Designing a minibinder for isopentenyl-diphosphate Delta-isomerase

How does a small protein grip a surface that offers so little to hold? This site on isopentenyl-diphosphate Delta-isomerase from Actinomycetes is rich in alanine, glycine and proline, with glutamates and threonines among them. A binder has to cover small nonpolar groups while leaving the polar ones either in water or with a partner.

The target sequence is: MTETLAQPLTDREALPVELVDEAGRAVGACPVSEAHRAPGRLHRAFSVLLFDAAGRVLLQQRAAVKTRFPLLWANTCCGHPAPGEPVAAAAAVRLAEELGLATTLTEVGVFRYHARDTATGRVEHEWDHVIIGLLDAGMPRPDPAEVAAYTWIQPEELRAALAEDPASYTPWLADVLEIADAAHHAGRAGSL

The starting design, a minibinder of 90 residues, is: MARLSIEELAEEAARVFEERLRELREDAERGDFEALFERVRRFLRWLQEQLRRLRRDHPDDPEAVERVVRAWEAMMEAMLAEYERLMARR

A model of the two together, with the target as the first chain:
Amino acid sequence: MTETLAQPLTDREALPVELVDEAGRAVGACPVSEAHRAPGRLHRAFSVLLFDAAGRVLLQQRAAVKTRFPLLWANTCCGHPAPGEPVAAAAAVRLAEELGLATTLTEVGVFRYHARDTATGRVEHEWDHVIIGLLDAGMPRPDPAEVAAYTWIQPEELRAALAEDPASYTPWLADVLEIADAAHHAGRAGSL
Amino acid sequence: MARLSIEELAEEAARVFEERLRELREDAERGDFEALFERVRRFLRWLQEQLRRLRRDHPDDPEAVERVVRAWEAMMEAMLAEYERLMARR
């Protein structure tokens, strides 16, 4: 029995997300499914991007069974904090669940985006917290219900791949990469 | 009726955190590094539930709740940092 395949989509779509205003302040809650129904409702989210010691970033390929953007390549992991939940705490839980990884996480920026999944008409309208971490040791152990594959890639190579074939990547990945990479470089310079 | 005060919740969380941290170190001493990840994963889920409990049970004291939430974030960070330290030495 593949219990993880039977439960994640239905249960996660009923979970509450935190609705926010245009300054990122909490203004309410609604189910995930409602927030992603067109035209979309602006809500809090996070996007994790992990770096290794060589400066590569960890990408995941979304599982074929995912409701939105199946099989596209994305940042390390994404999710929605519950209302009032600290973003880094929610991200740590999601990283452990989707990839079997644990590391310290740092919020480094925010951006807002609106994207439509043309296959389903569902939308993303997110106040997205970009979070980074360093993974010096440990192999990803992906949950096959969430993740089809993973890879480490240099940011420069990823930029080239995004420019050459943007349709293979989630629409938010480019913004996540630029915010994360800028913060990673600034943090390394400041740590010297 | 059976609801703990904010202080009681904070004291309980501190005790649980210290015990989970000790257990993490003991597993590393035994070389059981698979157990380390599982302990961290369980602690993260437990902490998430305590955050929900705190907000559910004390909606009228947001300043005290916020201070405890920050302390619990620091516990999470400390647990993750110790996990990384122990894994780096295996």

The binder meets the site with its second and third helices, and each trial makes mutations in the best design so far. All structures and changes in binding described here are computed predictions, not measurements.

Does putting serine in place of the binder's Phe37 and tyrosine in place of Gln48 damage the interface? Yes, predicted binding suffers greatly. Phe37 rests against the target's Ala96, Gly100, Leu101 and Ala102, while Gln48 hydrogen bonds to the target's Glu85 and touches its Val93. The variant has no reliable placement. Serine may leave the nonpolar patch uncovered, and tyrosine may be too bulky for the glutamine's role.

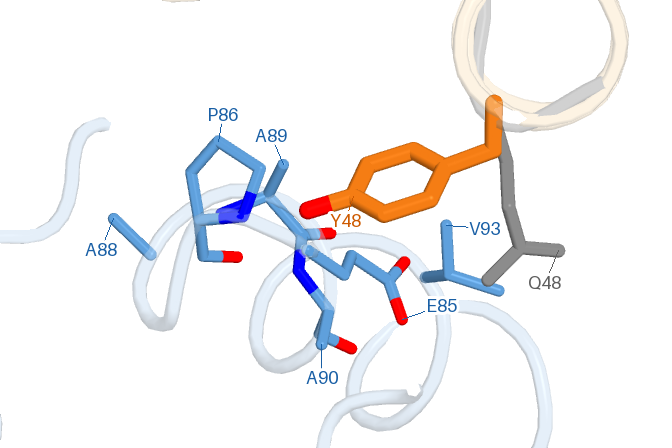
Tyrosine (orange) in place of Gln48 (gray), overlaid on the earlier pose, with target residues including Glu85 and Val93 in blue. The close-ups each come from a single predicted structure, whose polar contacts are dashed; some don't hold up in repeat predictions, and the text doesn't count them.

What effect do leucine in place of the binder's Glu34 and lysine in place of Glu84 have on affinity? Predicted affinity falls sharply. Glu34 has no steady contact, but Glu84 hydrogen bonds to the target's Thr103 and Thr104, including the latter's backbone. Lysine cannot accept hydrogen bonds as a carboxylate does, a plausible reason why the variant finds no clear position.

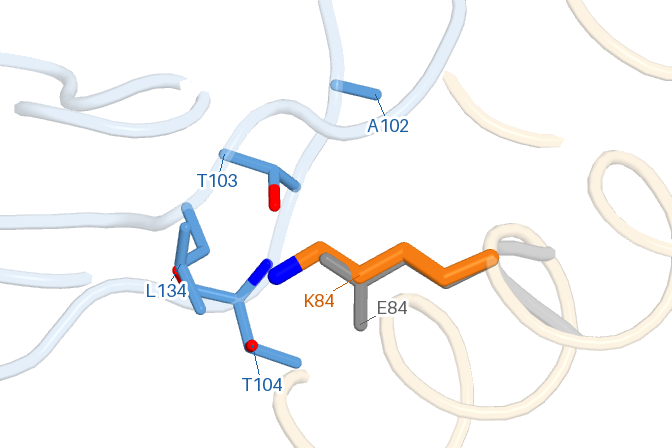
Lysine in place of Glu84, overlaid on the earlier pose beside the target's Thr103 and Thr104.

Is binding increased, decreased or unchanged with tyrosine in place of the binder's Glu34 and leucine in place of Phe37? Greatly decreased, in the prediction, with the binder's placement left uncertain. Leucine is nonpolar but lacks the broad ring that lies across the target's Gly100 and its neighbours. Shape may therefore matter there, although the tyrosine could also contribute.

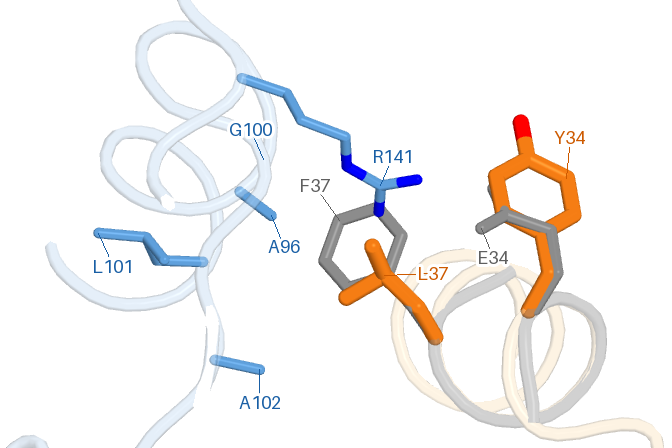
Leucine in place of Phe37 and tyrosine in place of Glu34, overlaid on the earlier pose near the target's Gly100, Leu101 and Arg141.

Would tyrosine in place of the binder's Phe37 and leucine in place of Ala81 harm the interface? Yes, binding is expected to suffer badly, and no dependable complex emerges. Tyrosine adds only a hydroxyl, but burying it against the patch around the target's Leu101 could be costly. Ala81 just grazes the target's Thr104, and the leucine's share in the loss is unknown.

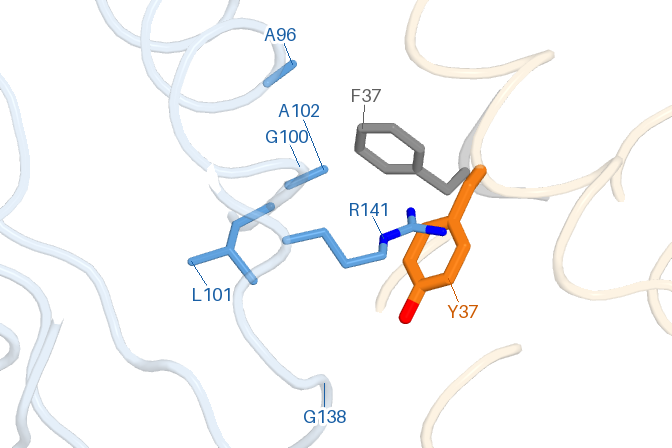
Tyrosine in place of Phe37, overlaid on the earlier pose by the target's Ala96, Gly100, Leu101 and Ala102.

How does affinity respond to arginine in place of the binder's Ala81 and glutamine in place of Met87? Predicted affinity increases. Where alanine hardly reaches the target's Thr104, the long arginine side chain lies against it. Neither methionine nor glutamine at position 87 makes a steady contact. The added packing is a possible explanation, though the two effects are not separated. Both mutations are carried forward in the best design so far.

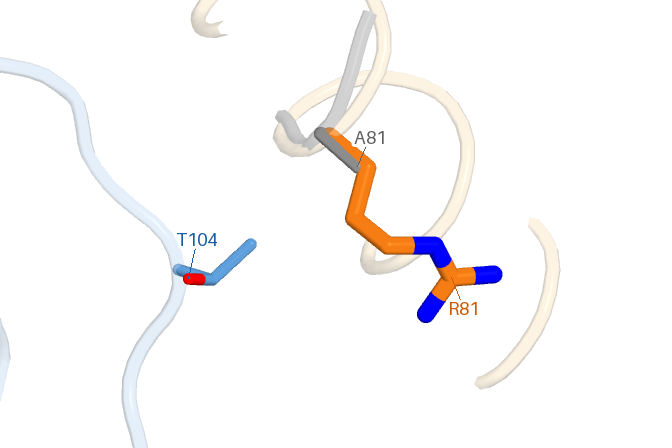
Arginine in place of Ala81, beside the target's Thr104.

Does binding rise, fall or hold with methionine in place of the binder's Val40 and glutamate in place of Gln48? It is predicted to fall steeply, leaving the new contacts uncertain. Glutamate keeps the shape of glutamine but brings a negative charge next to the target's Glu85, so repulsion may replace a hydrogen bond. Val40 only brushes the target's Ala102, and the longer methionine might crowd it.

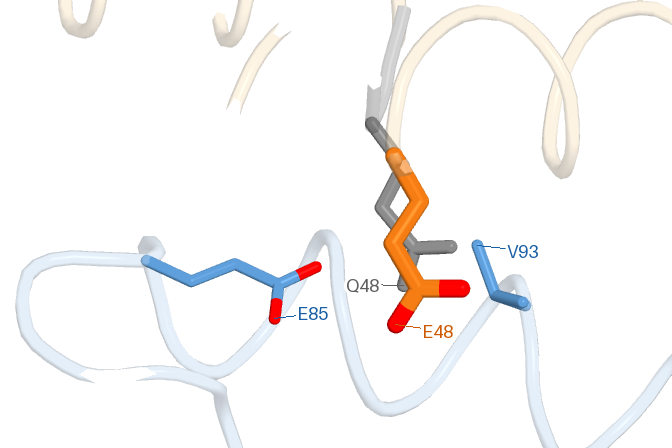
Glutamate in place of Gln48, with the target's Glu85 and Val93.

Is the interface damaged by aspartate in place of the binder's Glu34 and methionine in place of Leu51? No, predicted binding benefits. Position 34 gives up a faint contact with the target's Arg141. Leu51 by now only grazes the target's Pro86, and methionine lightly touches both that proline and the target's Ala89. Elsewhere, binder Arg41 gains packing against target Glu97, while binder Met76 loses it against target Ala88. These small shifts do not clearly explain the gain. Both mutations join the best design so far.

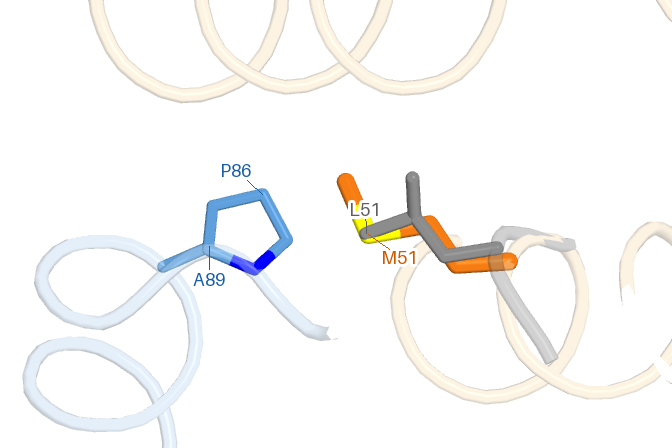
Methionine in place of Leu51, with the target's Pro86 and Ala89.

What happens to affinity with arginine in place of the binder's Glu73 and histidine in place of Leu80? Computed affinity drops a long way, and the variant cannot be placed with confidence. Leu80 covers the target's Ala102, Thr103 and Thr104, where a rigid, more polar ring may fit poorly. Glu73 leans on the target's Pro86, and reversing its charge could add to the loss.

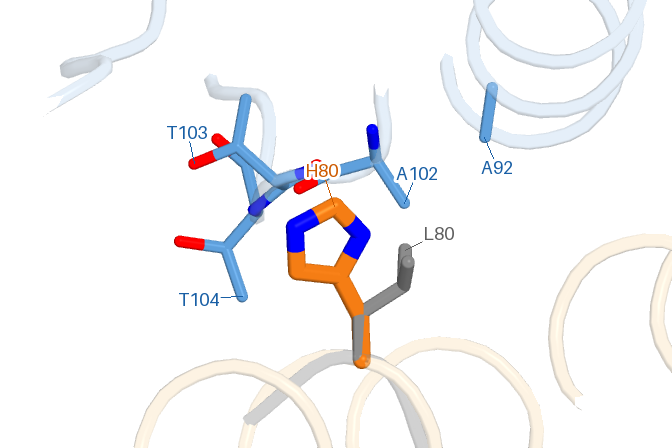
Histidine in place of Leu80, overlaid on the earlier pose near the target's Ala102, Thr103 and Thr104.

Is binding stronger, weaker or unchanged with glutamine in place of the binder's Arg45 and valine in place of Glu73? About unchanged, as modelled. The salt bridge from Arg45 to the target's Glu97 becomes a hydrogen bond, and binder Arg41 stops packing against that glutamate. Valine sits against the target's Pro86 as Glu73 does. Each replacement keeps its partner, which suggests that neither charge is essential. The mutations are not kept.

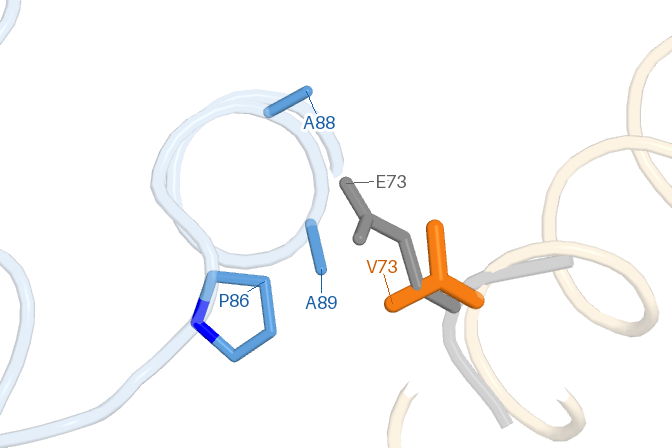
Valine in place of Glu73, with the target's Pro86, Ala88 and Ala89.

Do methionine in place of the binder's Arg52 and proline in place of Arg55 hurt the interface? Yes, predicted binding suffers. Arg52 forms a salt bridge with the target's Glu85, and Arg55 hydrogen bonds to the backbone of the target's Gly84. Methionine settles against target Ala82 instead, while proline makes no steady contact and may strain the helix. Binder Met51 gains packing on target Ala89, but the new nonpolar contacts apparently do not repay the polar ones lost.

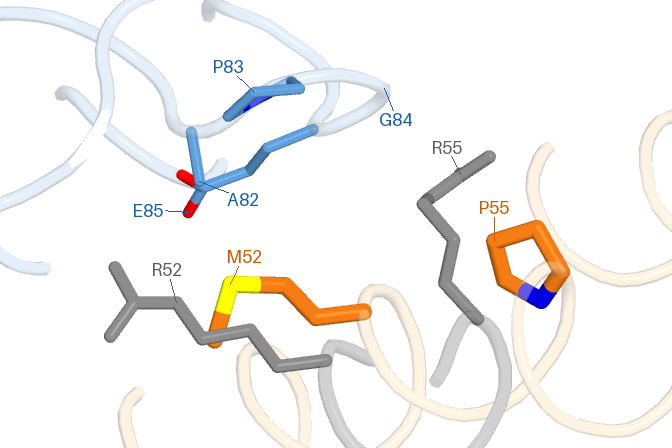
Methionine in place of Arg52 and proline in place of Arg55, with the target's Ala82, Pro83, Gly84 and Glu85.

How is affinity affected by methionine in place of the binder's Arg41 and asparagine in place of Gln87? Predicted affinity decreases greatly, and the bound arrangement becomes unclear. Arg41 lies against the target's Ala96 and Glu97, so methionine removes a positive charge beside an acid, which may matter. Gln87 only skims the target's Ala137 and Gly138. These contacts do not fully account for so large a loss.

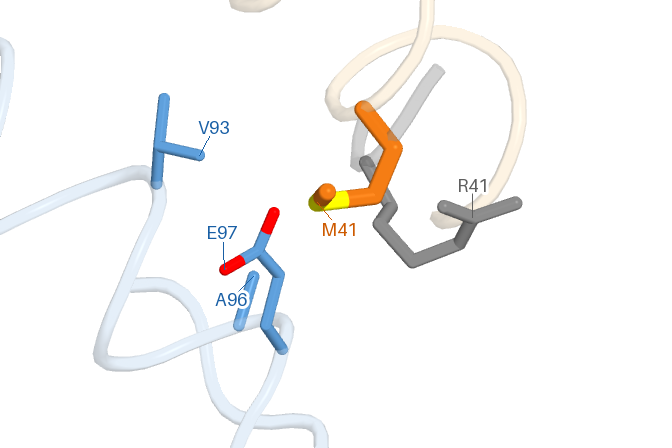
Methionine in place of Arg41, with the target's Val93, Ala96 and Glu97.

Does alanine in place of both Met76 and Arg81 in the binder leave binding increased, decreased or unchanged? Sharply decreased, by prediction, with no trustworthy placement. Met76 touches the target's Ala89, and Arg81 its Thr104. Shortening both probably leaves the third helix with too little reach toward these small target side chains.

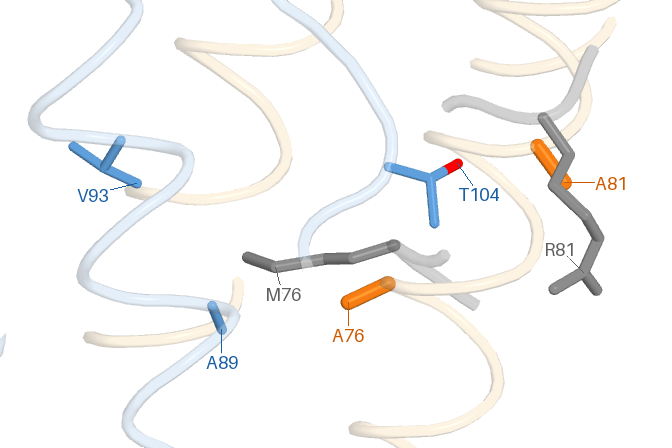
Alanine in place of both Met76 and Arg81, with the target's Ala89, Val93 and Thr104.

Would lysine in place of the binder's Phe37 and aspartate in place of Gln48 damage the interface? Yes, modelled binding suffers severely. The new contacts cannot be established, but both mutations look chemically mismatched. Lysine would bring a charge to the nonpolar patch around the target's Leu101, and aspartate would set an acid near the target's Glu85, where glutamine supplies a hydrogen bond.

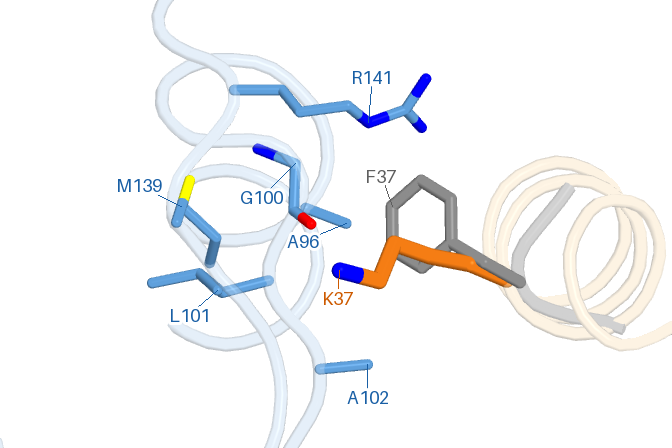
Lysine in place of Phe37, overlaid on the earlier pose near the target's Ala96, Gly100, Leu101 and Ala102.

What do tyrosine in place of the binder's Glu77 and tryptophan in place of Leu80 do to affinity? Expected affinity is far lower, and the binder has no well-defined position. Glu77 barely reaches the target's Thr104, while Leu80 already fits against the target from Ala102 to Thr104. Two large rings may overfill this space. As with histidine, an aromatic side chain at position 80 may be the wrong shape.

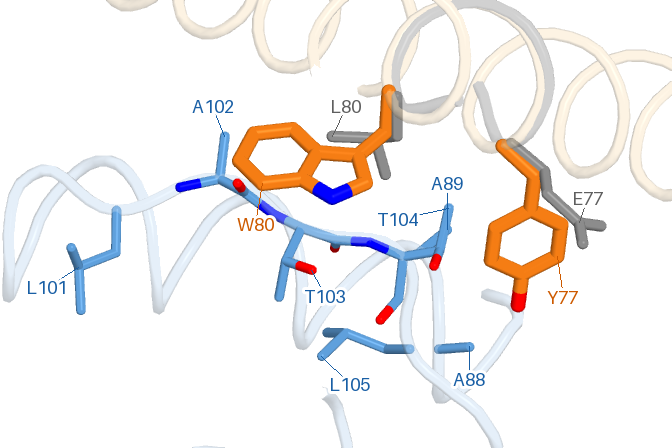
Tryptophan in place of Leu80 and tyrosine in place of Glu77, overlaid on the earlier pose near the target's Ala102, Thr103 and Thr104.

Does binding rise, fall or hold with alanine in place of both Gln48 and Arg81 in the binder? It is predicted to fall. Ala48 loses the hydrogen bond and only brushes the target's Glu85 and Val93, and Ala81 scarcely meets the target's Thr104. Both seem too short for their partners. The loss is smaller than when Ala81 comes with Ala76, hinting that Met76 is harder to spare than Gln48.

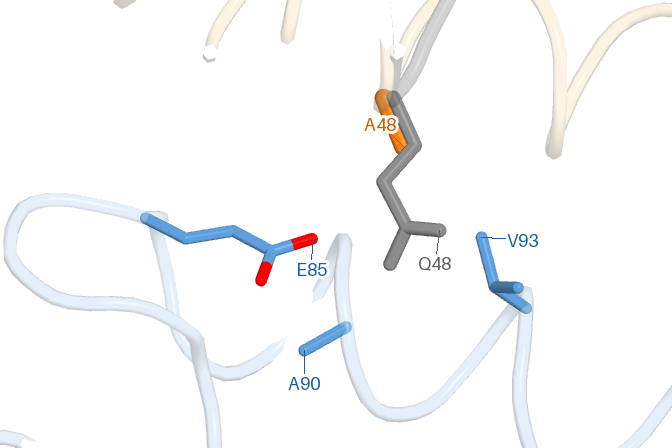
Alanine in place of Gln48, with the target's Glu85, Ala90 and Val93.

Is the interface harmed by isoleucine in place of the binder's Phe37 and tryptophan in place of Glu84? Yes, predicted binding suffers heavily, and no convincing complex results. Branched isoleucine probably cannot reproduce the flat contact of phenylalanine around the target's Gly100. Tryptophan, meanwhile, adds bulk and removes the carboxylate that hydrogen bonds to the target's Thr103 and Thr104.

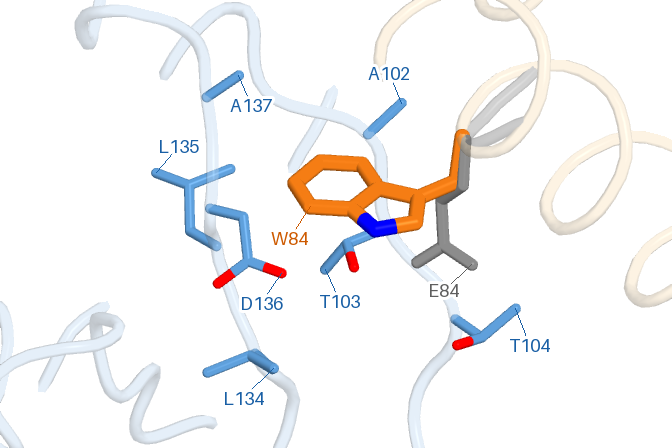
Tryptophan in place of Glu84, overlaid on the earlier pose near the target's Thr103, Thr104 and Leu134.

What is the effect on affinity of proline in place of the binder's Glu77 and leucine in place of Glu84? Computed affinity decreases steeply, with the placement unresolved. Glu77 has only a glancing contact with the target's Thr104, but proline could distort the third helix. Leucine is close to glutamate in size, yet its side chain cannot hydrogen bond to the target's threonines. Either change might be enough.

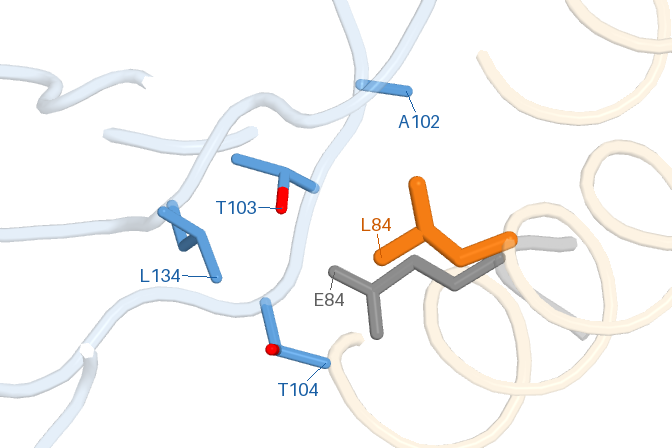
Leucine in place of Glu84, overlaid on the earlier pose beside the target's Thr103 and Thr104.

Is binding increased, decreased or unchanged with tyrosine in place of the binder's Leu44 and alanine in place of Val69? Greatly decreased, according to the prediction, which gives no reliable bound structure. Leu44 sits against the target's Ala92, and Val69 against its Pro86. Tyrosine may wedge the two proteins apart, while alanine may fall short of the proline.

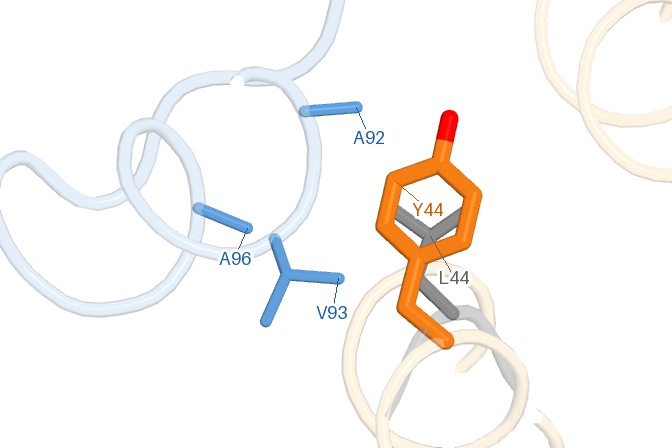
Tyrosine in place of Leu44, overlaid on the earlier pose with the target's Ala92, Val93 and Ala96.

Which design comes out best overall? It carries aspartate in place of Glu34, methionine in place of Leu51, arginine in place of Ala81 and glutamine in place of Met87. It is predicted to bind far better than the starting design, and its interface is modelled with confidence.

Its sequence is: MARLSIEELAEEAARVFEERLRELREDAERGDFDALFERVRRFLRWLQEQMRRLRRDHPDDPEAVERVVRAWEAMMEAMLREYERLQARR

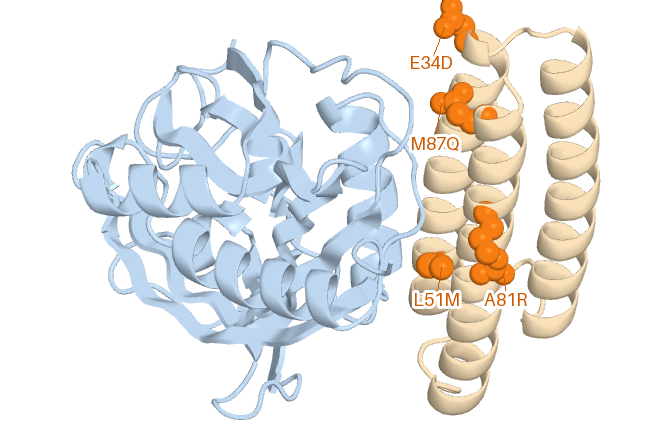
The whole final complex, with the target pale blue, the binder pale orange and the side chains that differ from the start as orange spheres.

What does this target want from a binder? The predictions favor a closely fitted nonpolar face: binder Phe37 on the patch around target Leu101, Leu44 on target Ala92, Val69 on target Pro86, Met76 on target Ala89, and Leu80 and Tyr83 by target Ala102. Around it they favor matched polar partners: binder Glu84 for target Thr103 and Thr104, Gln48 and Arg52 for target Glu85, Arg55 for the backbone of target Gly84, and Arg41 and Arg45 beside target Glu97. Glutamine at binder position 45 and valine at 73 are tolerated together. The predicted gains come with changes at the margins of the interface, including a long side chain at 81 that reaches target Thr104.

Because the mutations come in pairs, advice on any one binder position remains an inference. Within that limit, the predictions favor leaving Phe37 and Glu84 alone, and avoiding acids at 48, rings at 44, 48 and 80, prolines in the contacting helices, and alanine where a longer side chain is needed to reach the target.